Designing a minibinder for a C-type lysozyme inhibitor domain-containing protein

How does a small protein grip a surface made largely of loops, where exposed backbone lies among charges of both signs and scattered nonpolar groups? Each polar group it buries gives up water and needs a new partner. This is the problem posed by a site on the target, a C-type lysozyme inhibitor domain-containing protein from Rhodanobacteraceae. All structures and binding outcomes here are computed, not measured.

Target sequence: MKPPRTLLIIPALLLAGCQTPAPGVTAKTFSYRCDDGRSVQASYPDADTAVLTLAGHAHRLHIARSADGARYVGDTWQWWTKGMHDASLAPLKPGETYASAPGVACHAP

Starting binder, 91 residues: GKKISISVEDEDGNSLTFEIDEDDGELKLKNFIFKESEETAFELYEKLKKKILKELSKEYEDISIQYRAIPDMEDEDNYYIINVEARKKKQ

Predicted complex (target, then binder):
């Protein structure tokens, strides 16, 4: 605990409640439109996870190694973001952890 | 073991400076965290990516420059994470 020389300053706010969002409360959601016309909503609930909603179904993907951006894989999808507003969506064939199929570009305003 | 220093600056004078250590033929900058606006963070990341690829591709291969936000921040500025990895070429 490094440096709360300000330890005396923080009244113990009633911290009750700031920790207990209801189950299923998601982080900020980004709405992407893909070049093939589909819509993807994505949220990033922690540093290693992306949750994609595709056609009303949620998919939980996990961070994997990438040359740039952030590449998430899971279920049958690869989601590869470049910044927070550009991404590529590609299907994963059985057994793949890196998509061989070409991805489609997706953009969030 | 050597150290590689890389610095990038945007047109508004915002900057990031990194020292990346080489150990046993591997460069690694793990979980560099900084706080910035989304626009500035992305601009600095793009400049960093270009500079790393330009300066390191001669000697290094398998270069990885990851960038992502720490989610759920309700601040106008967010925390961002940059990771850099590369392996020294055998040539």
């Amino acid at each position: 605990m490094k440096p709360p020389r300000t330890l005396l300053i923080i009244p113990a706010l009633l911290l009750a409640g700031c920790q207990t969002p209801a189950p299923g409360v998601t982080a900020k959601t980004f709405s992407y439109r893909c070049d093939d016309g589909r819509s993807v909503q994505a949220s990033y609930p922690d540093a290693d996870t992306a949750v994609l909603t595709l056609a009303g179904h949620a998919h939980r993907l996990h961070i994997a190694r990438s040359a740039d951006g952030a590449r998430y894989v899971g279920d049958t999808w690869q989601w590869w973001t470049k910044g927070m507003h550009d991404a590529s969506l590609a299907p994963l064939k059985p057994g793949e952890t890196y998509a061989s199929a070409p991805g489609v570009a997706c953009h969030a305003p | 073991g050597k150290k590689i220093s890389i610095s990038v600056e945007d047109e508004d004078g915002n900057s990031l400076t990194f020292e990346i250590d080489e150990d046993d033929g591997e460069l690694k900058l793990k979980n560099f965290i900084f706080k910035e606006s989304e626009e500035t963070a992305f601009e600095l990341y793009e400049k960093l990516k270009k500079k790393i690829l330009k300066e390191l591709s001669k000697e290094y291969e398998d270069i990885s420059i990851q960038y992502r936000a720490i989610p759920d921040m309700e601040d106008e500025d967010n925390y961002y994470i940059i990771n850099v990895e590369a392996r020294k070429k055998k040539q």

Each variant carries one mutation and is compared with the parent, the best design up to that point.

1. Problem: N78D turns an amide into an acid in a binder loop. What follows? Solution: Predicted binding is stronger, and the mutation is carried forward. Asn78 has no lasting contact with the target, whereas Asp78 forms a salt bridge with target Lys28. Pairing these opposite charges plausibly explains the gain.

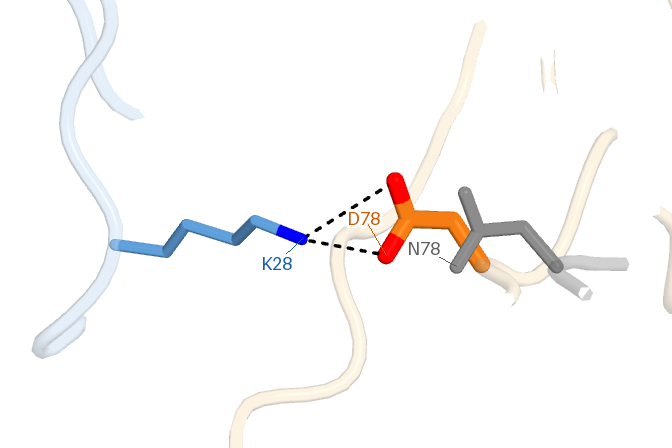
N78D beside target Lys28, with the old side chain gray, the new one orange and the target residue blue. Here and below, any dashes link polar atoms that lie close in one sampled model; some don't hold up in repeat predictions, and the text doesn't count them.

2. Problem: What does Y67K do in binder strand 5? Solution: It is predicted to be very damaging. Tyr67 forms a backbone-to-backbone hydrogen bond with target Gly69 and rests against target Gly83. With lysine, no reliable binding arrangement emerges. A flat ring probably covers glycine better than a flexible, charged chain can.

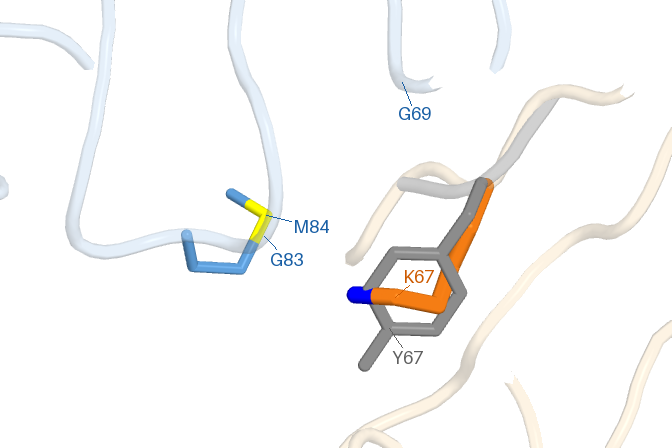
Y67K overlaid on the parent's pose, with target Gly69, Gly83 and Met84.

3. Problem: D62L makes a binder loop residue nonpolar. How does it fare? Solution: It is predicted to be tolerated, with little change, so the parent stays. Asp62's backbone hydrogen bond and salt bridge to target Arg65 disappear, and the binder shifts. Its Ile65 loses backbone pairing with target Ala67, and its Glu46 nears the like-charged target Asp68. New contacts may compensate: binder Tyr45 hydrogen-bonds to Asp68, and binder Ile63 leans on Arg65.

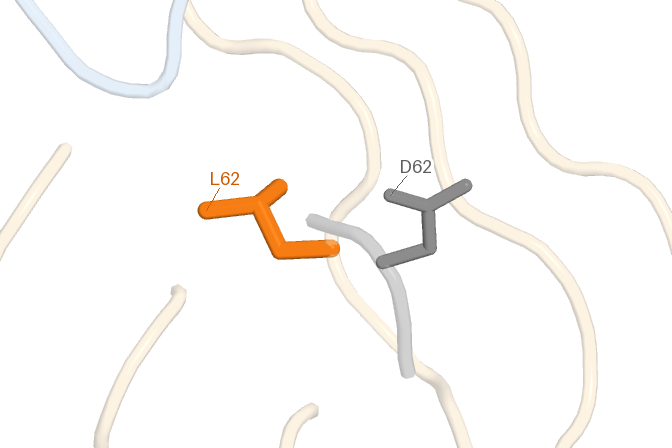
D62L with the parent overlaid on the new pose and no target residue near enough to draw.

4. Problem: How does Q66D, in binder strand 5, affect binding? Solution: The variant is predicted to bind far more weakly. Gln66 only grazes target Ile63 through Ser66, Gly69 and Ala70, yet the aspartate variant cannot be placed with confidence. Such light contacts do not explain so large a loss.

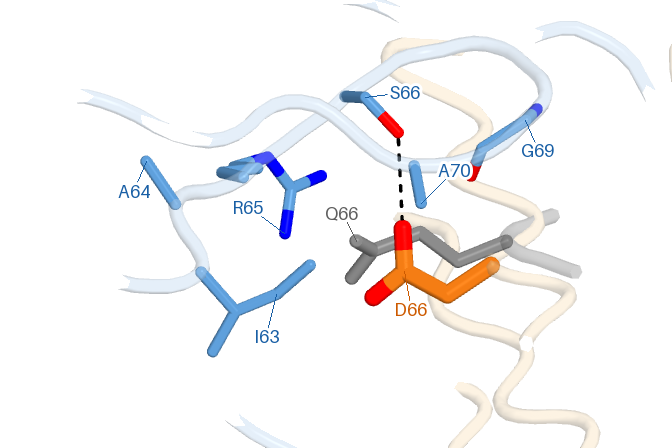
Q66D with target Ile63 through Ser66, Gly69 and Ala70.

5. Problem: S64D replaces a hydroxyl with a carboxylate in binder strand 5. What results? Solution: Predicted binding is much weaker. Ser64 lies against target Arg65 and hydrogen-bonds to the backbone of target Ser66. Asp64 keeps both contacts, adding a salt bridge to Arg65 and a hydrogen bond to the backbone of target Ala67, and further contacts appear elsewhere. These gains do not explain the outcome; perhaps stripping water from the carboxylate costs more than they repay.

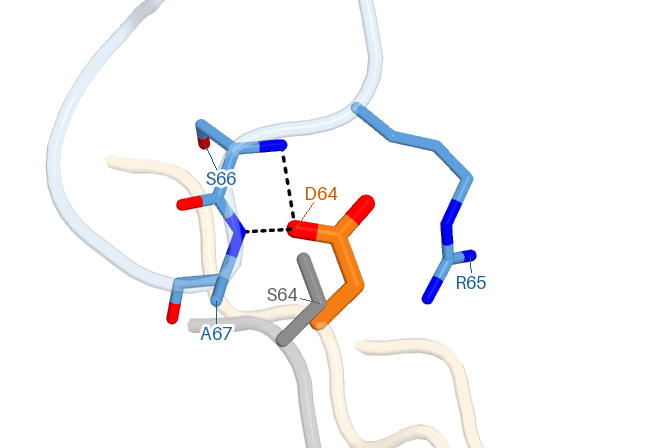
S64D with target Arg65, Ser66 and Ala67.

6. Problem: What is the effect of Y45K in binder helix 1? Solution: It is predicted to weaken binding greatly. Tyr45 hydrogen-bonds to the backbone of target Gly69, while lysine yields no dependable model of the complex. Lysine can also donate hydrogen bonds, so the ring's rigidity and bulk may be what is missed.

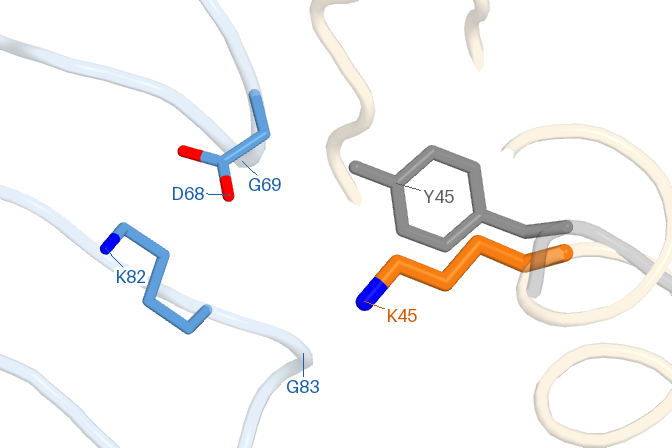
Y45K overlaid on the parent's pose, with target Asp68, Gly69, Lys82 and Gly83.

7. Problem: A69G removes a methyl group from binder strand 5. What happens? Solution: The mutation is predicted to be advantageous and joins N78D in the parent. Ala69 sits against target Met84, whereas glycine only brushes target Tyr44 and Met84. Binder Gln66 gains a hydrogen bond to target Ser66, and binder Arg68 settles against target Ile63. Meanwhile, binder Met73 leaves target Ala27, and binder Asp78 loses its salt bridge. Glycine may let the strand seat more comfortably.

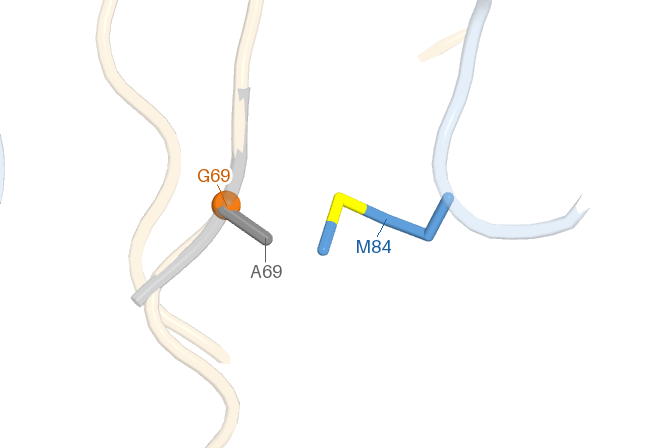
A69G with target Met84.

8. Problem: How does the binder respond to M73D in a loop? Solution: It is predicted to bind much more weakly. Met73 nestles against target Thr26 and Lys28; with aspartate, the binder's placement becomes uncertain. Although lysine could attract an acid, this spot seems to favor a longer, nonpolar chain.

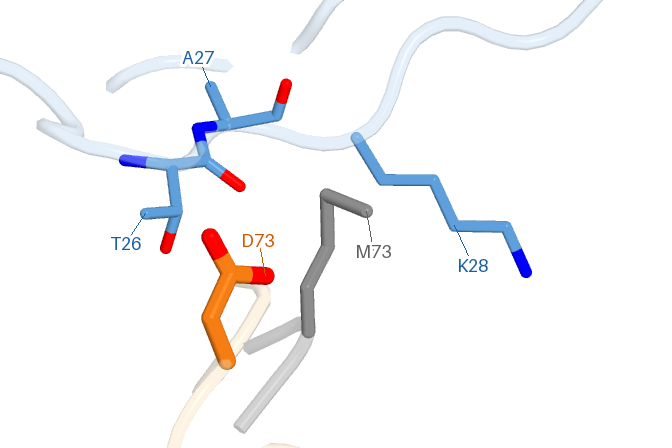
M73D overlaid on the parent's pose, with target Thr26, Ala27 and Lys28.

9. Problem: What does Q66D do now that the parent carries A69G? Solution: It is again predicted to be highly damaging. Binder Gln66 now hydrogen-bonds to target Ser66, and aspartate gives no credible docking. Its shorter reach, or its lack of a hydrogen-bond donor, may be responsible.

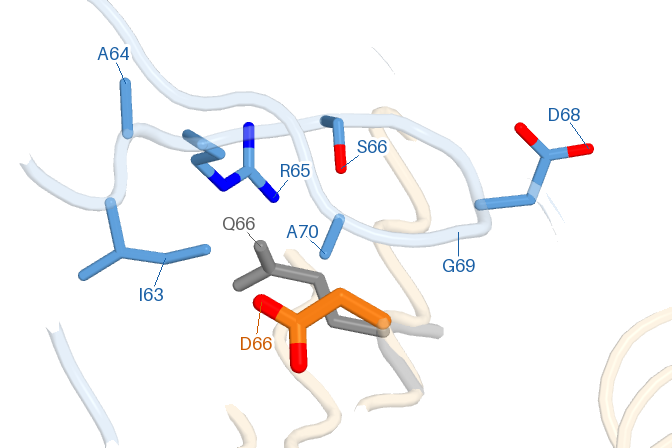
Q66D overlaid on the parent's pose, with target Ile63 through Ser66 and Asp68 through Ala70.

10. Problem: E85I puts a branched hydrocarbon in binder strand 6. What follows? Solution: Predicted binding is far weaker. Glu85 forms a salt bridge with target Arg65, which isoleucine cannot do, and the variant has no well-defined bound position. The charge pair probably helps anchor the binder.

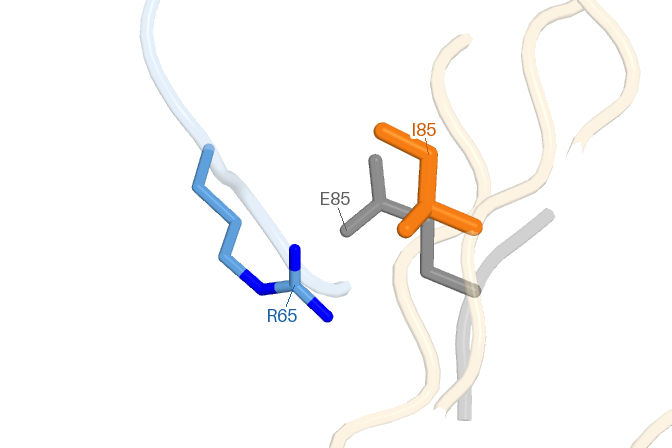
E85I with target Arg65.

11. Problem: Y67N places a small amide in binder strand 5. How does it fare? Solution: It is predicted to weaken binding sharply. Tyr67's contacts with target Gly69 and Gly83 give way to an unreliable model. Asparagine and lysine both retain the backbone groups needed for pairing, which suggests that the tyrosine side chain matters.

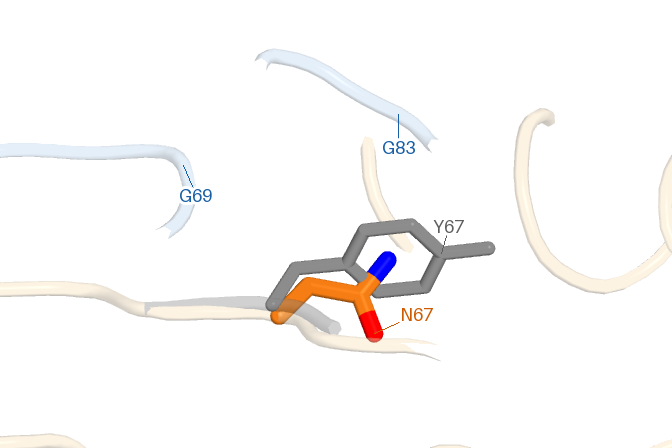
Y67N overlaid on the parent's pose, with target Gly69 and Gly83.

12. Problem: What comes of removing a binder loop charge with D62Q? Solution: Predicted binding is essentially unchanged, and the parent keeps Asp62. Both residues make a backbone hydrogen bond to target Arg65. Together with D62L, this suggests that the charge here is dispensable.

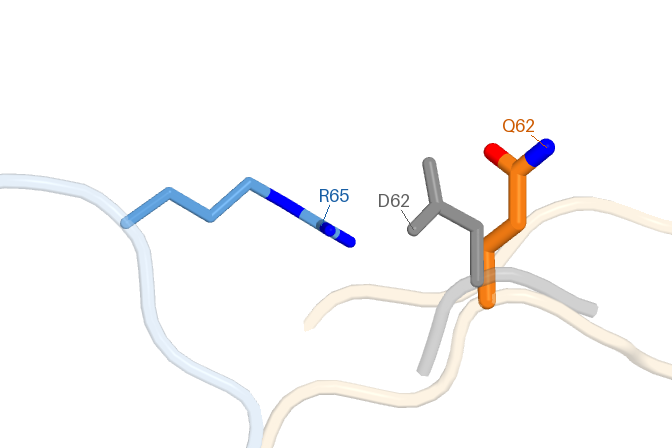
D62Q with target Arg65.

13. Problem: Q66S shortens a polar side chain in binder strand 5. What results? Solution: The variant is predicted to bind much more weakly. Glutamine's hydrogen bond to target Ser66 is lost, and serine only skims that residue and target Gly69. Since neutral serine and charged aspartate both fare poorly, insufficient reach is a likely common cause.

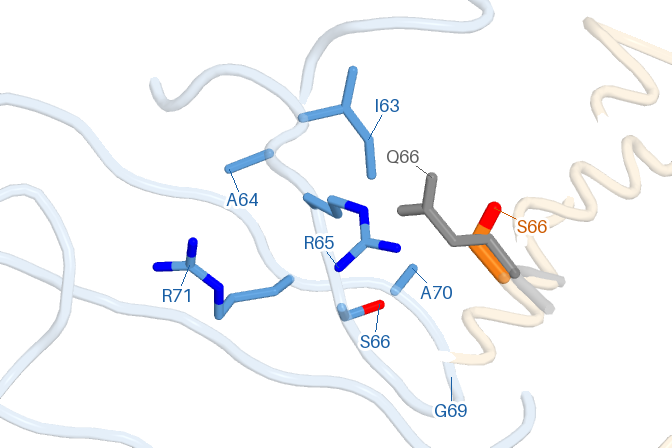
Q66S with target Ile63 through Ser66 and Gly69 through Arg71.

14. Problem: How does R68M, in binder strand 5, affect binding? Solution: It is predicted to be severely damaging. Arg68 hydrogen-bonds to the backbone of target Ala47, forms a salt bridge with target Asp48 and lies across target Ile63 and Ala70. Methionine produces no trustworthy complex, perhaps because it mimics arginine's nonpolar stem but lacks its polar tip.

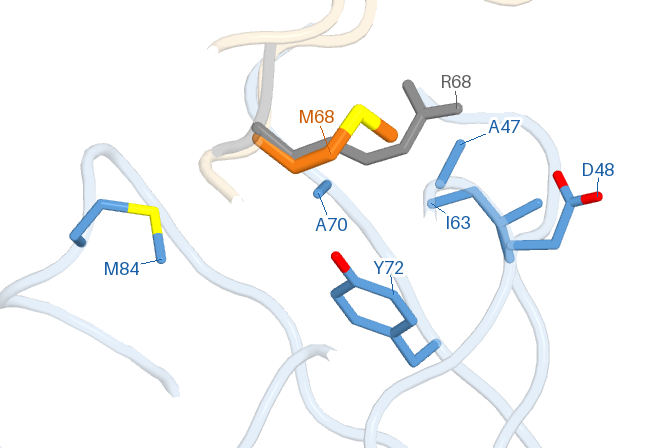
R68M with target Ala47, Asp48, Ile63, Ala70, Tyr72 and Met84.

15. Problem: What does Y45K do in binder helix 1 with A69G present? Solution: Predicted binding is again much weaker. The parent's Tyr45 still bonds to the backbone of target Gly69, and the lysine variant finds no convincing fit. A rigidly held hydroxyl appears to suit this backbone better than a mobile charge.

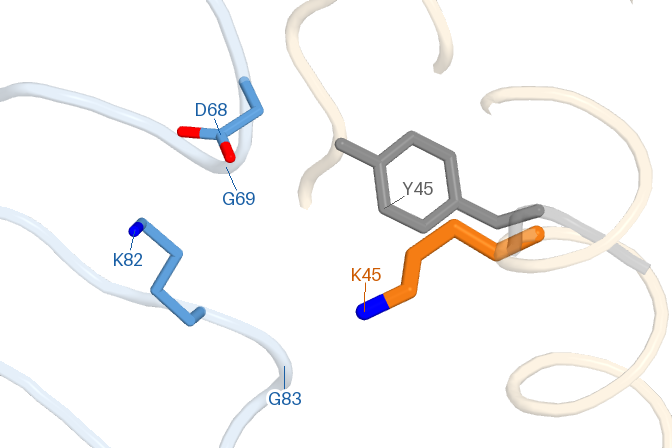
Y45K overlaid on the parent's pose, with target Asp68, Gly69, Lys82 and Gly83.

16. Problem: F18V shrinks a nonpolar side chain in binder strand 2. What happens? Solution: It is predicted to strengthen binding and is carried forward. Neither residue touches the target consistently, and binder Arg68 loses its packing against target Ile63. The contacts do not explain the gain, which might reflect an adjustment within the binder's fold.

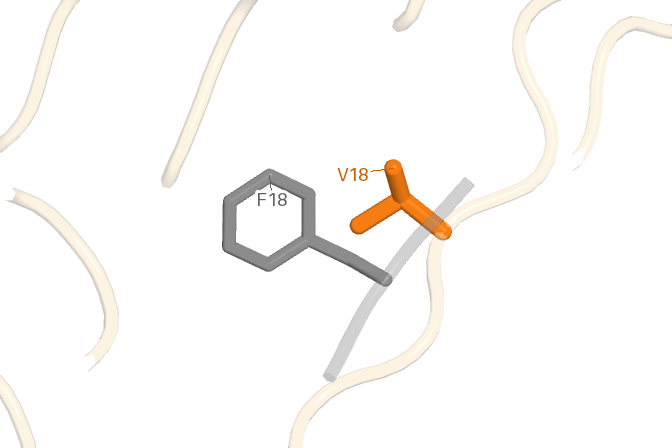
F18V, with no target residue near enough to draw.

17. Problem: What is the effect of K49N in binder helix 1? Solution: The variant is predicted to bind far more weakly. Lys49 forms a salt bridge with target Asp68, and asparagine leaves the binding geometry unresolved. It presumably lacks both the charge and the length for this pairing.

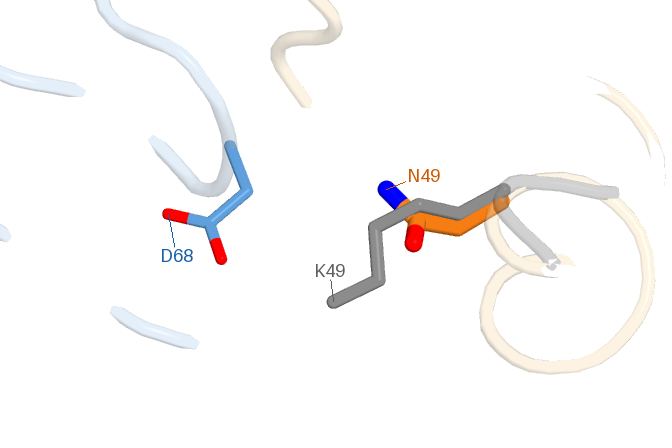
K49N overlaid on the parent's pose, with target Asp68.

18. Problem: How does R68M fare once the parent includes F18V? Solution: It is still predicted to weaken binding greatly. Methionine preserves binder Arg68's packing against target Ala70 but loses the hydrogen bond to the backbone of target Ala47. Arg68 shows no salt bridge in this parent, so that hydrogen bond seems important in itself.

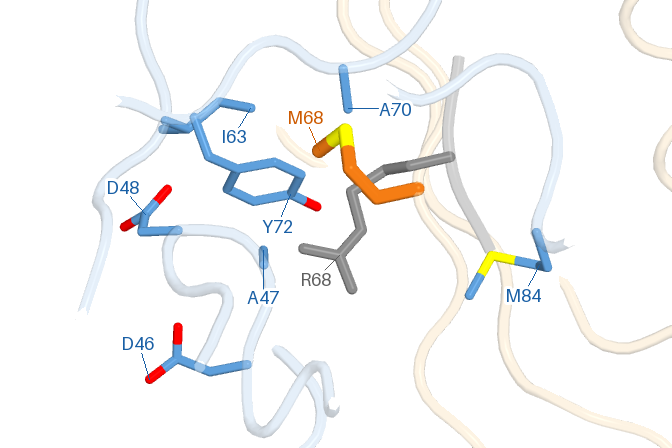
R68M with target Asp46 through Asp48, Ile63, Ala70, Tyr72 and Met84.

19. Problem: What does I70P do in binder strand 5? Solution: It is predicted to be very damaging. Ile70 presses against target Asp46 and Ala47, while the proline variant cannot be positioned reliably. Proline restricts the backbone and removes its amide hydrogen, which may distort the strand as well as its packing.

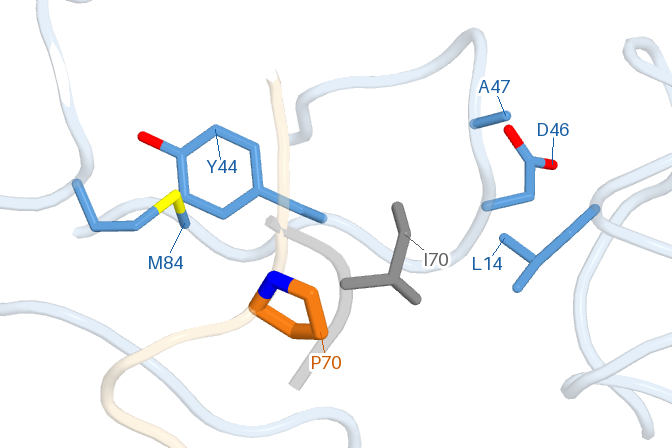
I70P overlaid on the parent's pose, with target Leu14, Tyr44, Asp46, Ala47 and Met84.

The best design in the series combines N78D, A69G and F18V. It is predicted to bind far more tightly than the start, through a confidently modelled interface.

Final sequence: GKKISISVEDEDGNSLTVEIDEDDGELKLKNFIFKESEETAFELYEKLKKKILKELSKEYEDISIQYRGIPDMEDEDDYYIINVEARKKKQ

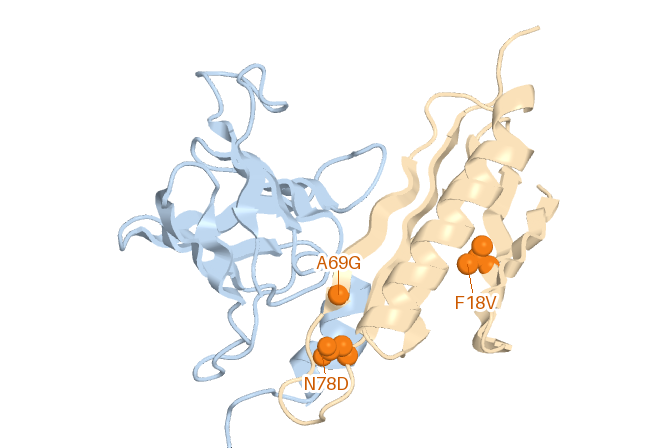
The final complex, with the target pale blue, the binder pale orange and side chains that differ from the start as orange spheres.

The predictions favor a binder whose strand 5 pairs with the target's backbone, binder Ile65 with target Ala67 and binder Tyr67 with target Gly69. Along that strand they favor a small, neutral serine at 64, glutamine's reach at 66, an aromatic ring at 67, arginine's hydrogen-bonding tip at 68, glycine over alanine at 69 and nonpolar isoleucine at 70. Around it, binder Tyr45 supplies a hydroxyl, Met73 supplies nonpolar packing, and Lys49 and Glu85 supply charges opposite to target Asp68 and Arg65, respectively. Binder Val18 and Asp78 are also favored, though neither has a steady target contact in the final model, and position 62 is permissive.

The predictions argue against aspartate at binder positions 64, 66 and 73, proline at 70, and removing the rings at 45 and 67 or the charges at 49, 68 and 85. On this surface, extra contacts alone do not ensure stronger predicted binding.